Student: What surface of the target does this minibinder cover?

Tutor: The target is an NAD(+) ADP-ribosyltransferase from Rotaria, possibly just one domain of it. The binder's first helix lies against its N-terminus and neighbouring strands, while the second helix and last strand meet its C-terminal tail. All structures and binding effects here are computed and would need testing by experiment.

Student: Here is the target: MLGNVHVYCENNHVFDCMLNQTNVENNNNKFYLMQLLKGNDCKKYYVWLRWGRVGYNEQNNLEHFGCDLDEAKRFFCQKFSDKTKNDFYYRHTFTKYPGKYDYVQLDYNPSNECTFQDGLLS

And the starting binder, our first baseline: MDEEVREYMRLHERLVESIKRKMKAEGREFDALPGPYSSGPDTVEIYIIFPASQYTKENIEIMKRVREKIKEEFKGLGIRFNLHVRRLSQ

Predicted starting complex, target first:
Amino acid sequence: MLGNVHVYCENNHVFDCMLNQTNVENNNNKFYLMQLLKGNDCKKYYVWLRWGRVGYNEQNNLEHFGCDLDEAKRFFCQKFSDKTKNDFYYRHTFTKYPGKYDYVQLDYNPSNECTFQDGLLS
Amino acid sequence: MDEEVREYMRLHERLVESIKRKMKAEGREFDALPGPYSSGPDTVEIYIIFPASQYTKENIEIMKRVREKIKEEFKGLGIRFNLHVRRLSQ
């Protein structure tokens, strides 16, 4: 068991996203990871934020929402909007804005992904 | 901090550090974005996102070896590891 929480999923949305901002002139590669977490056996919700420069030490922050899923979702979606100027629910039509983060892997196709699965359980 | 999330966070920190260490041990400097997350109680999705210049057959083979080393290090947790090697969008 991987702790007592997991990433919240609803319909066809997984509330986990990787945001990236690269400045090629400065060789600066930053990431911002967001996860909405749900207790495995309870209705407790969290948003876990992790950020930093790729390859360096990272920082994190954990927001607590108790049993208020709606507040957790609002916080997650607001943070996505703050960082990208896009709506999380419409990330399939993502637009990169100057000075904002990019959304990593919006619509992957087979040429952009290699997957190796563990065959233990499904 | 609630106990139910503390183990999750600790495990994820260990996974990120393990991935970074094993990639460095392969003798190559990578600018890959590791993005492990739990998709359920017993499954970890590991995303390794390479810049386009580093999305190569050689680096994908290296990541296969890294995945096997991660499975060995974290053996006994009853966790299934799915590895996704992706190219960062331009």

What do K64F and V85M do in the opening round?

Tutor: Predicted affinity decreases. Originally, Lys64 rests against target Phe116, and Val85 pairs backbones with target Cys114. The variant cannot be placed confidently, so the cause is unclear.

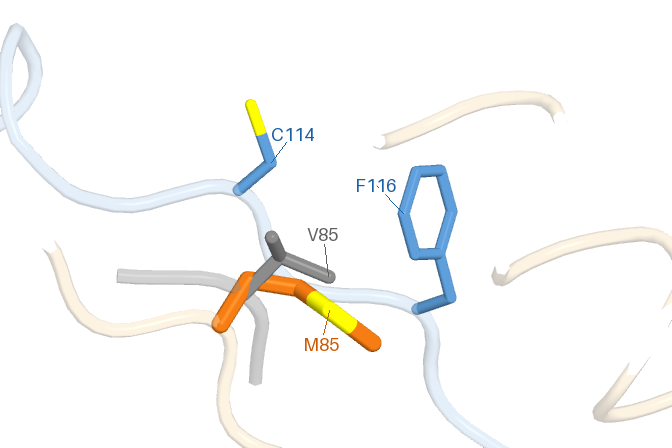
V85M overlaid on the baseline pose near target Cys114 and Phe116, with the old side chain gray, the new orange and target residues blue. In every panel, a dashed line is a polar contact in that particular model; only those that persist from model to model count as bonds in the text.

Student: What about Y8W with R80F?

Tutor: That is a poorer predicted binder. In the first helix, Tyr8 touches target Val5, Leu37 and Trp48 and hydrogen-bonds to Gln35. Tryptophan, bulkier and lacking the hydroxyl, reaches only target Leu2. Phe80 also loses arginine's contacts with target Asp118 and Leu121, so either edit could be responsible.

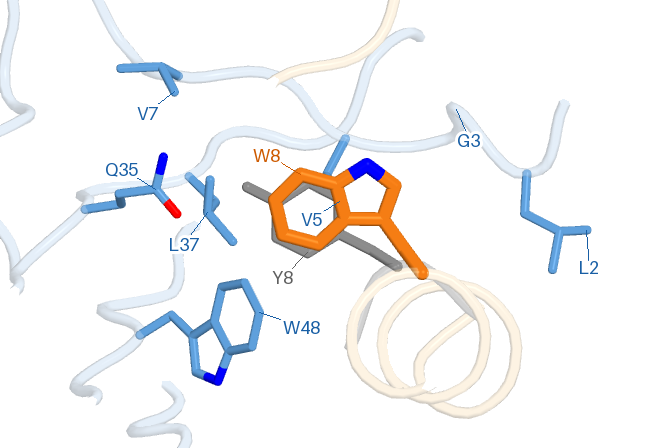
Y8W with target Leu2, Gln35 and Trp48.

Student: And G40S, L83F and R87P?

Tutor: Predicted affinity holds steady. Binder positions 40 and 87 contribute little contact before or after. Phe83 gives up leucine's backbone pairing and packing with target Phe116, at no evident net cost.

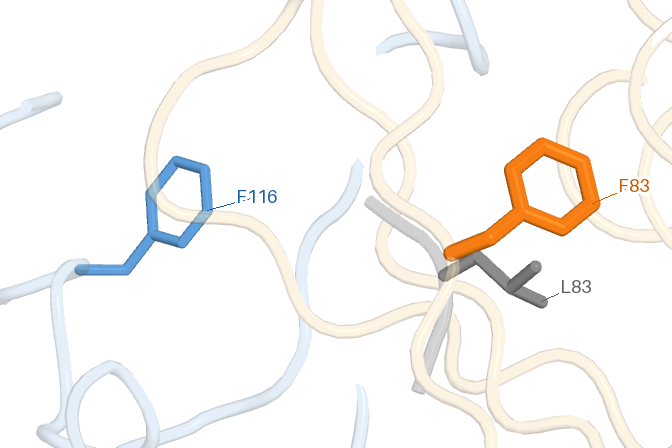
L83F with target Phe116.

Student: How do M9E, P36L and R67H fare?

Tutor: About level in predicted affinity. Glu9 keeps methionine's contact with target Trp48 but loses Leu62. Leu36 gains a backbone hydrogen bond to target Gln35, and His67 stays beside target Phe116 and Gln117. Gains and losses may cancel.

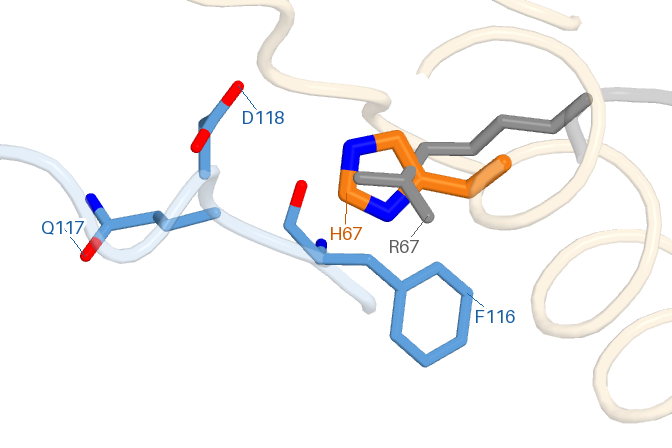
R67H with target Phe116, Gln117 and Asp118.

Student: Next come D31T, F81L and L83M.

Tutor: They make a poorer predicted binder, with no reliable pose. Binder Asp31 is peripheral, while Phe81 and Leu83 pair backbones with target Asp118 and Phe116. New side chains might unsettle that strand, but this is conjecture.

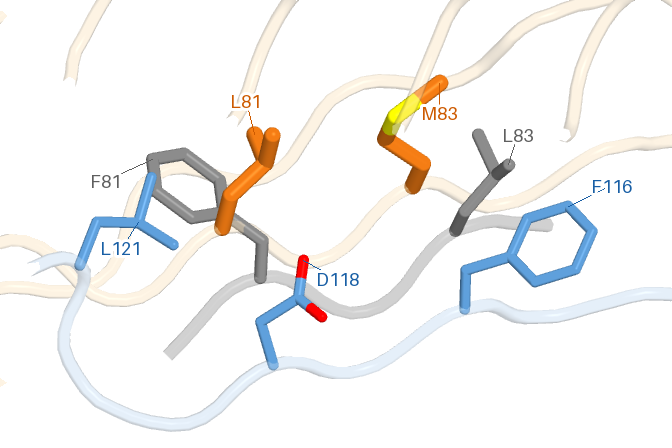
L83M and F81L with target Phe116, Asp118 and Leu121.

Student: What follows from E4Y, I49K and N82Q?

Tutor: A decrease in predicted affinity, and an uncertain pose. Tyrosine cannot reproduce Glu4's salt bridge to target Lys44, and lysine puts a charge where Ile49 meets the target's nonpolar Val104. Glutamine lengthens Asn82, which hydrogen-bonds to target Asp118's backbone. Any of these could matter.

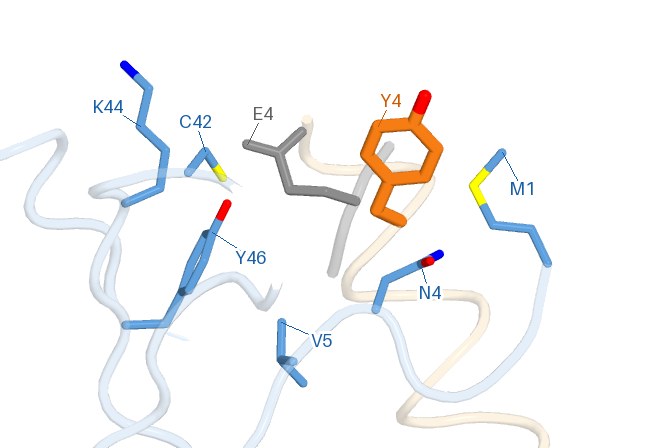
E4Y with target Asn4, Lys44 and Tyr46.

Student: Does replacing prolines, with P34A and P36K, matter?

Tutor: Predicted affinity is essentially unchanged. Old and new residues alike only graze the target, around Met18 and Gln35, so there seems little to lose.

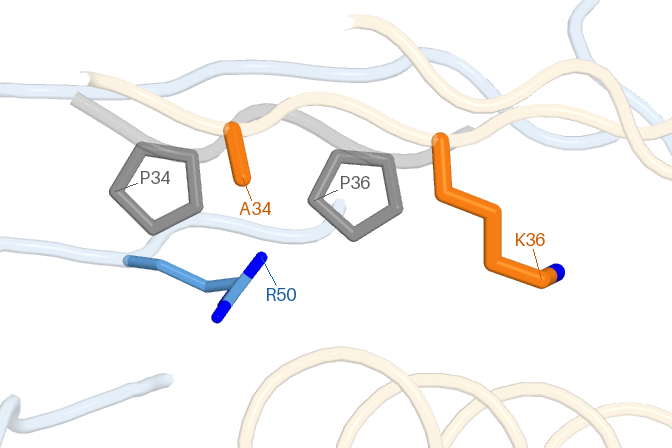
P36K and P34A with target Arg50.

Student: What about E4K, K20E and R80K?

Tutor: Predicted affinity decreases, and no dependable pose emerges. Lys4 would face target Lys44 with a like charge, again forfeiting the salt bridge. However, Lys20's hydrogen bond to target Tyr56's backbone and Arg80's tail contacts are also at stake.

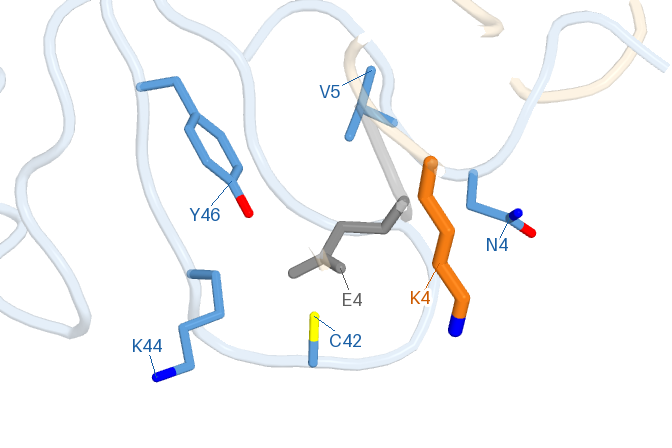
E4K with target Lys44 and Tyr46.

Student: And E7T, L33F and K71R?

Tutor: Neither a better nor a poorer predicted binder. Thr7 settles against target Gly3. Phe33 keeps target Met18, trading Asn20 and Val54 for Phe31. Arg71, positive like lysine, preserves the salt bridge to target Asp118.

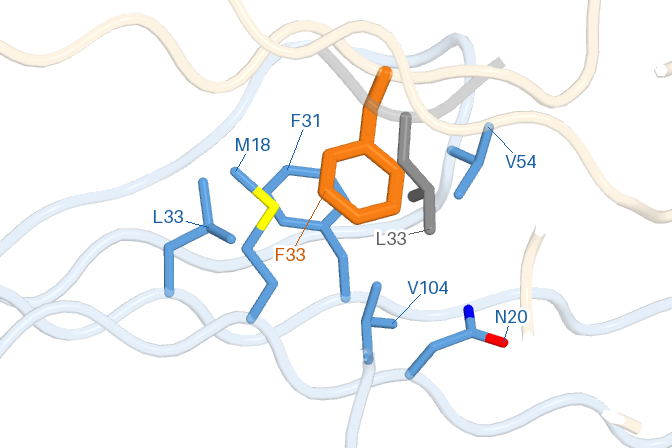
L33F with target Met18, Asn20, Phe31 and Val54.

Student: How does the round with V5A, G40Q and I79V go?

Tutor: Predicted affinity decreases, leaving the pose in doubt. Binder Val5 nestles among target Val5, Tyr46 and Leu62, and Ile79 touches target Leu2. Shrinking both plausibly weakens nonpolar packing. Gly40 has no stable contact to lose.

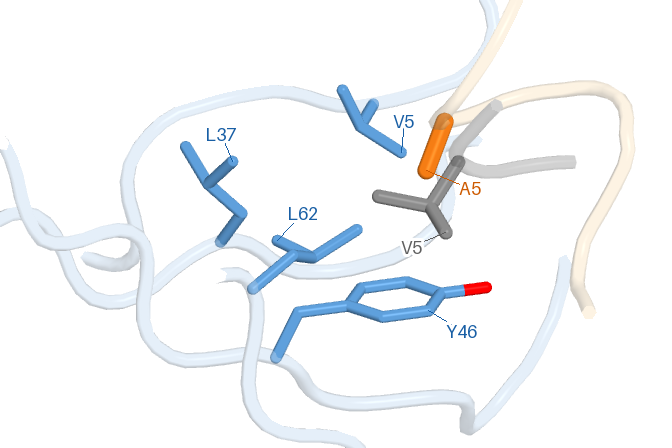
V5A with target Val5, Tyr46 and Leu62.

Student: What of Y8V, R87A and L88I?

Tutor: The result is a poorer predicted binder that cannot be positioned reliably. Valine lacks Tyr8's ring and hydroxyl, so, like tryptophan, it may suit that pocket badly. Still, peripheral Arg87 changes too, as does Leu88, which touches target Val104.

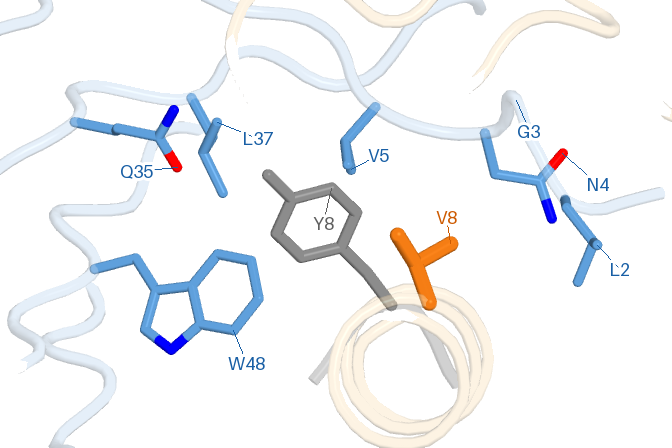
Y8V with target Val5, Gln35, Leu37 and Trp48.

Student: Then G35H, I49V and L83F?

Tutor: Predicted affinity increases, making this the new baseline. In the first strand, Gly35 hardly reaches target Met18. Histidine fills that space, packing against target Asp16, Met18 and Leu33 and hydrogen-bonding to Asp16. Val49 switches from target Val104 to Met18, and this time Phe83 retains the Phe116 contacts. His35 looks the likeliest contributor, though it is not isolated.

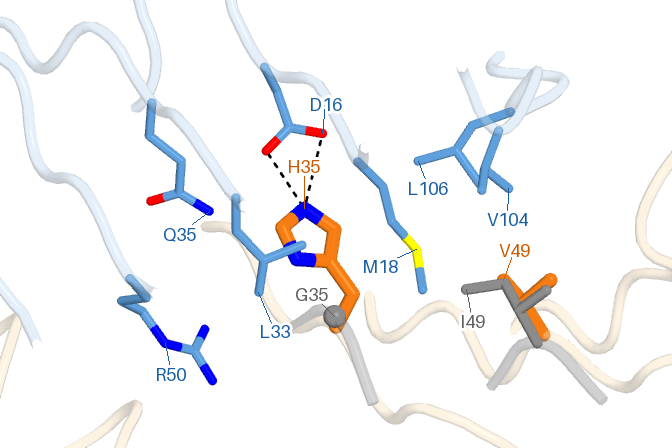
G35H and I49V with target Asp16, Met18, Leu33 and Val104.

Student: From there, what do R80L and L88V do?

Tutor: They leave predicted affinity about the same. Leu80 rests on target Asp118, which arginine only brushes in this baseline, while Val88 loses target Val104. Neither edit is kept.

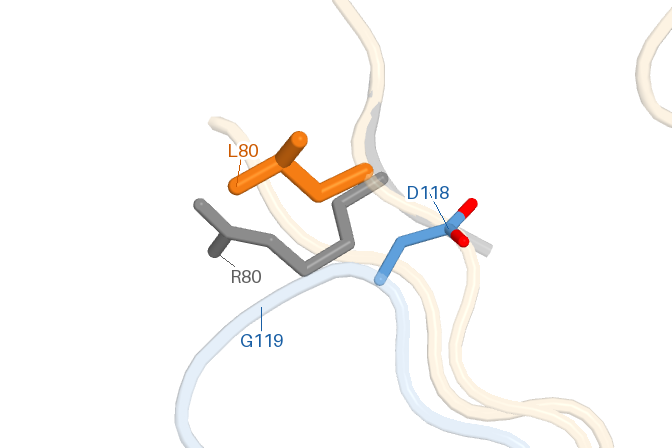
R80L with target Asp118 and Gly119.

Student: And H35L with F83L?

Tutor: Predicted affinity decreases. Leu35 still touches target Met18 and Leu33 but loses Asp16, and its side chain cannot hydrogen-bond. Leu83 keeps the same contacts with target Phe116, which suggests that histidine's polar ring matters beyond filling space.

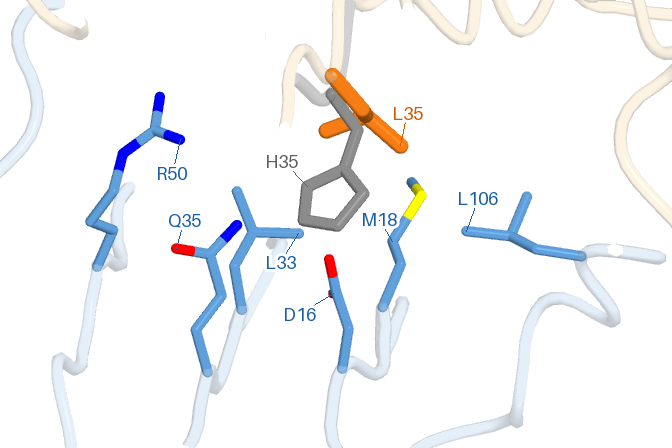
H35L with target Asp16, Met18 and Leu33.

Student: What happens with R67K and L88K?

Tutor: They give a better predicted binder, which becomes the baseline. Lys88 swaps leucine's packing on target Val104 for a hydrogen bond to Asn20, which may help. Lys67 touches target Cys114 but loses arginine's contacts with Phe116, Gln117 and Asp118. With other tail contacts vanishing too, the contacts do not fully explain the gain.

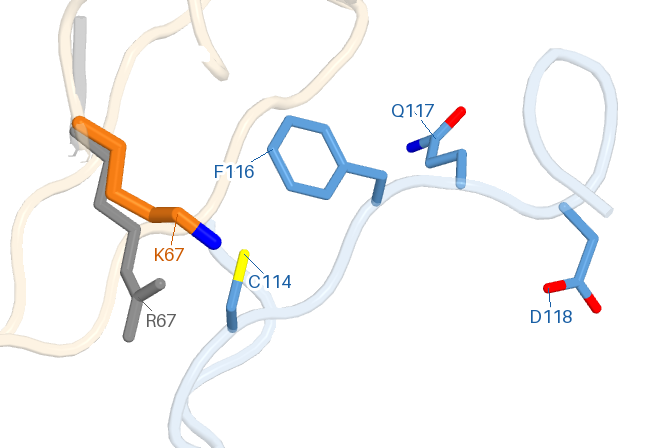
R67K with target Cys114, Phe116, Gln117 and Asp118.

Student: And E29K, P36A and S39I?

Tutor: Predicted affinity increases, and all three carry forward. Binder position 29 still makes no stable contact, and Ala36 keeps the backbone hydrogen bond to target Gln35. In a loop where serine has no consistent partner, Ile39 packs against target Val7 and Cys9. That added nonpolar contact is a plausible, though unseparated, cause.

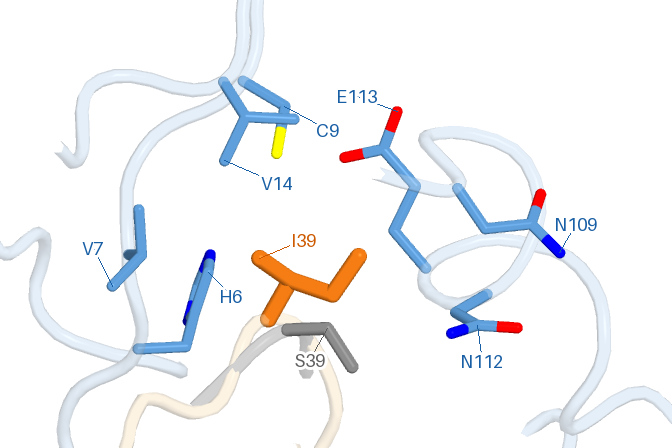
S39I with target Val7 and Cys9.

Student: Which design comes out best?

Tutor: This last one, a far better predicted binder than the start, with a confidently modelled interface. It carries E29K, G35H, P36A, S39I, I49V, R67K, L83F and L88K: MDEEVREYMRLHERLVESIKRKMKAEGRKFDALPHAYSIGPDTVEIYIVFPASQYTKENIEIMKRVKEKIKEEFKGLGIRFNFHVRRKSQ

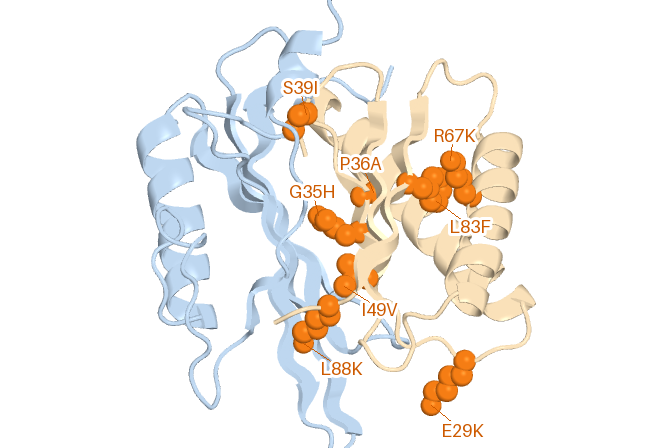
The final complex, target pale blue and binder pale orange, with side chains differing from the start as orange spheres.

Student: So what does this target want from a binder?

Tutor: The predictions favor covering its strands and N-terminus, since most original tail contacts are gone by the end. In the binder's first helix, they favor acidic Glu4 opposite target Lys44, nonpolar Val5 against Tyr46 and Leu62, and Tyr8 between Trp48 and Gln35. Further along, they favor hydrogen-bonding His35 beside target Asp16, branched Ile39 on Val7 and Cys9, nonpolar Val49 near Met18, and polar Lys88 reaching Asn20.

Although edits always come in groups, the predictions argue against removing the negative charge at binder position 4, shrinking position 5, putting tryptophan or valine at 8, adding charge at 49, or making 35 purely hydrophobic.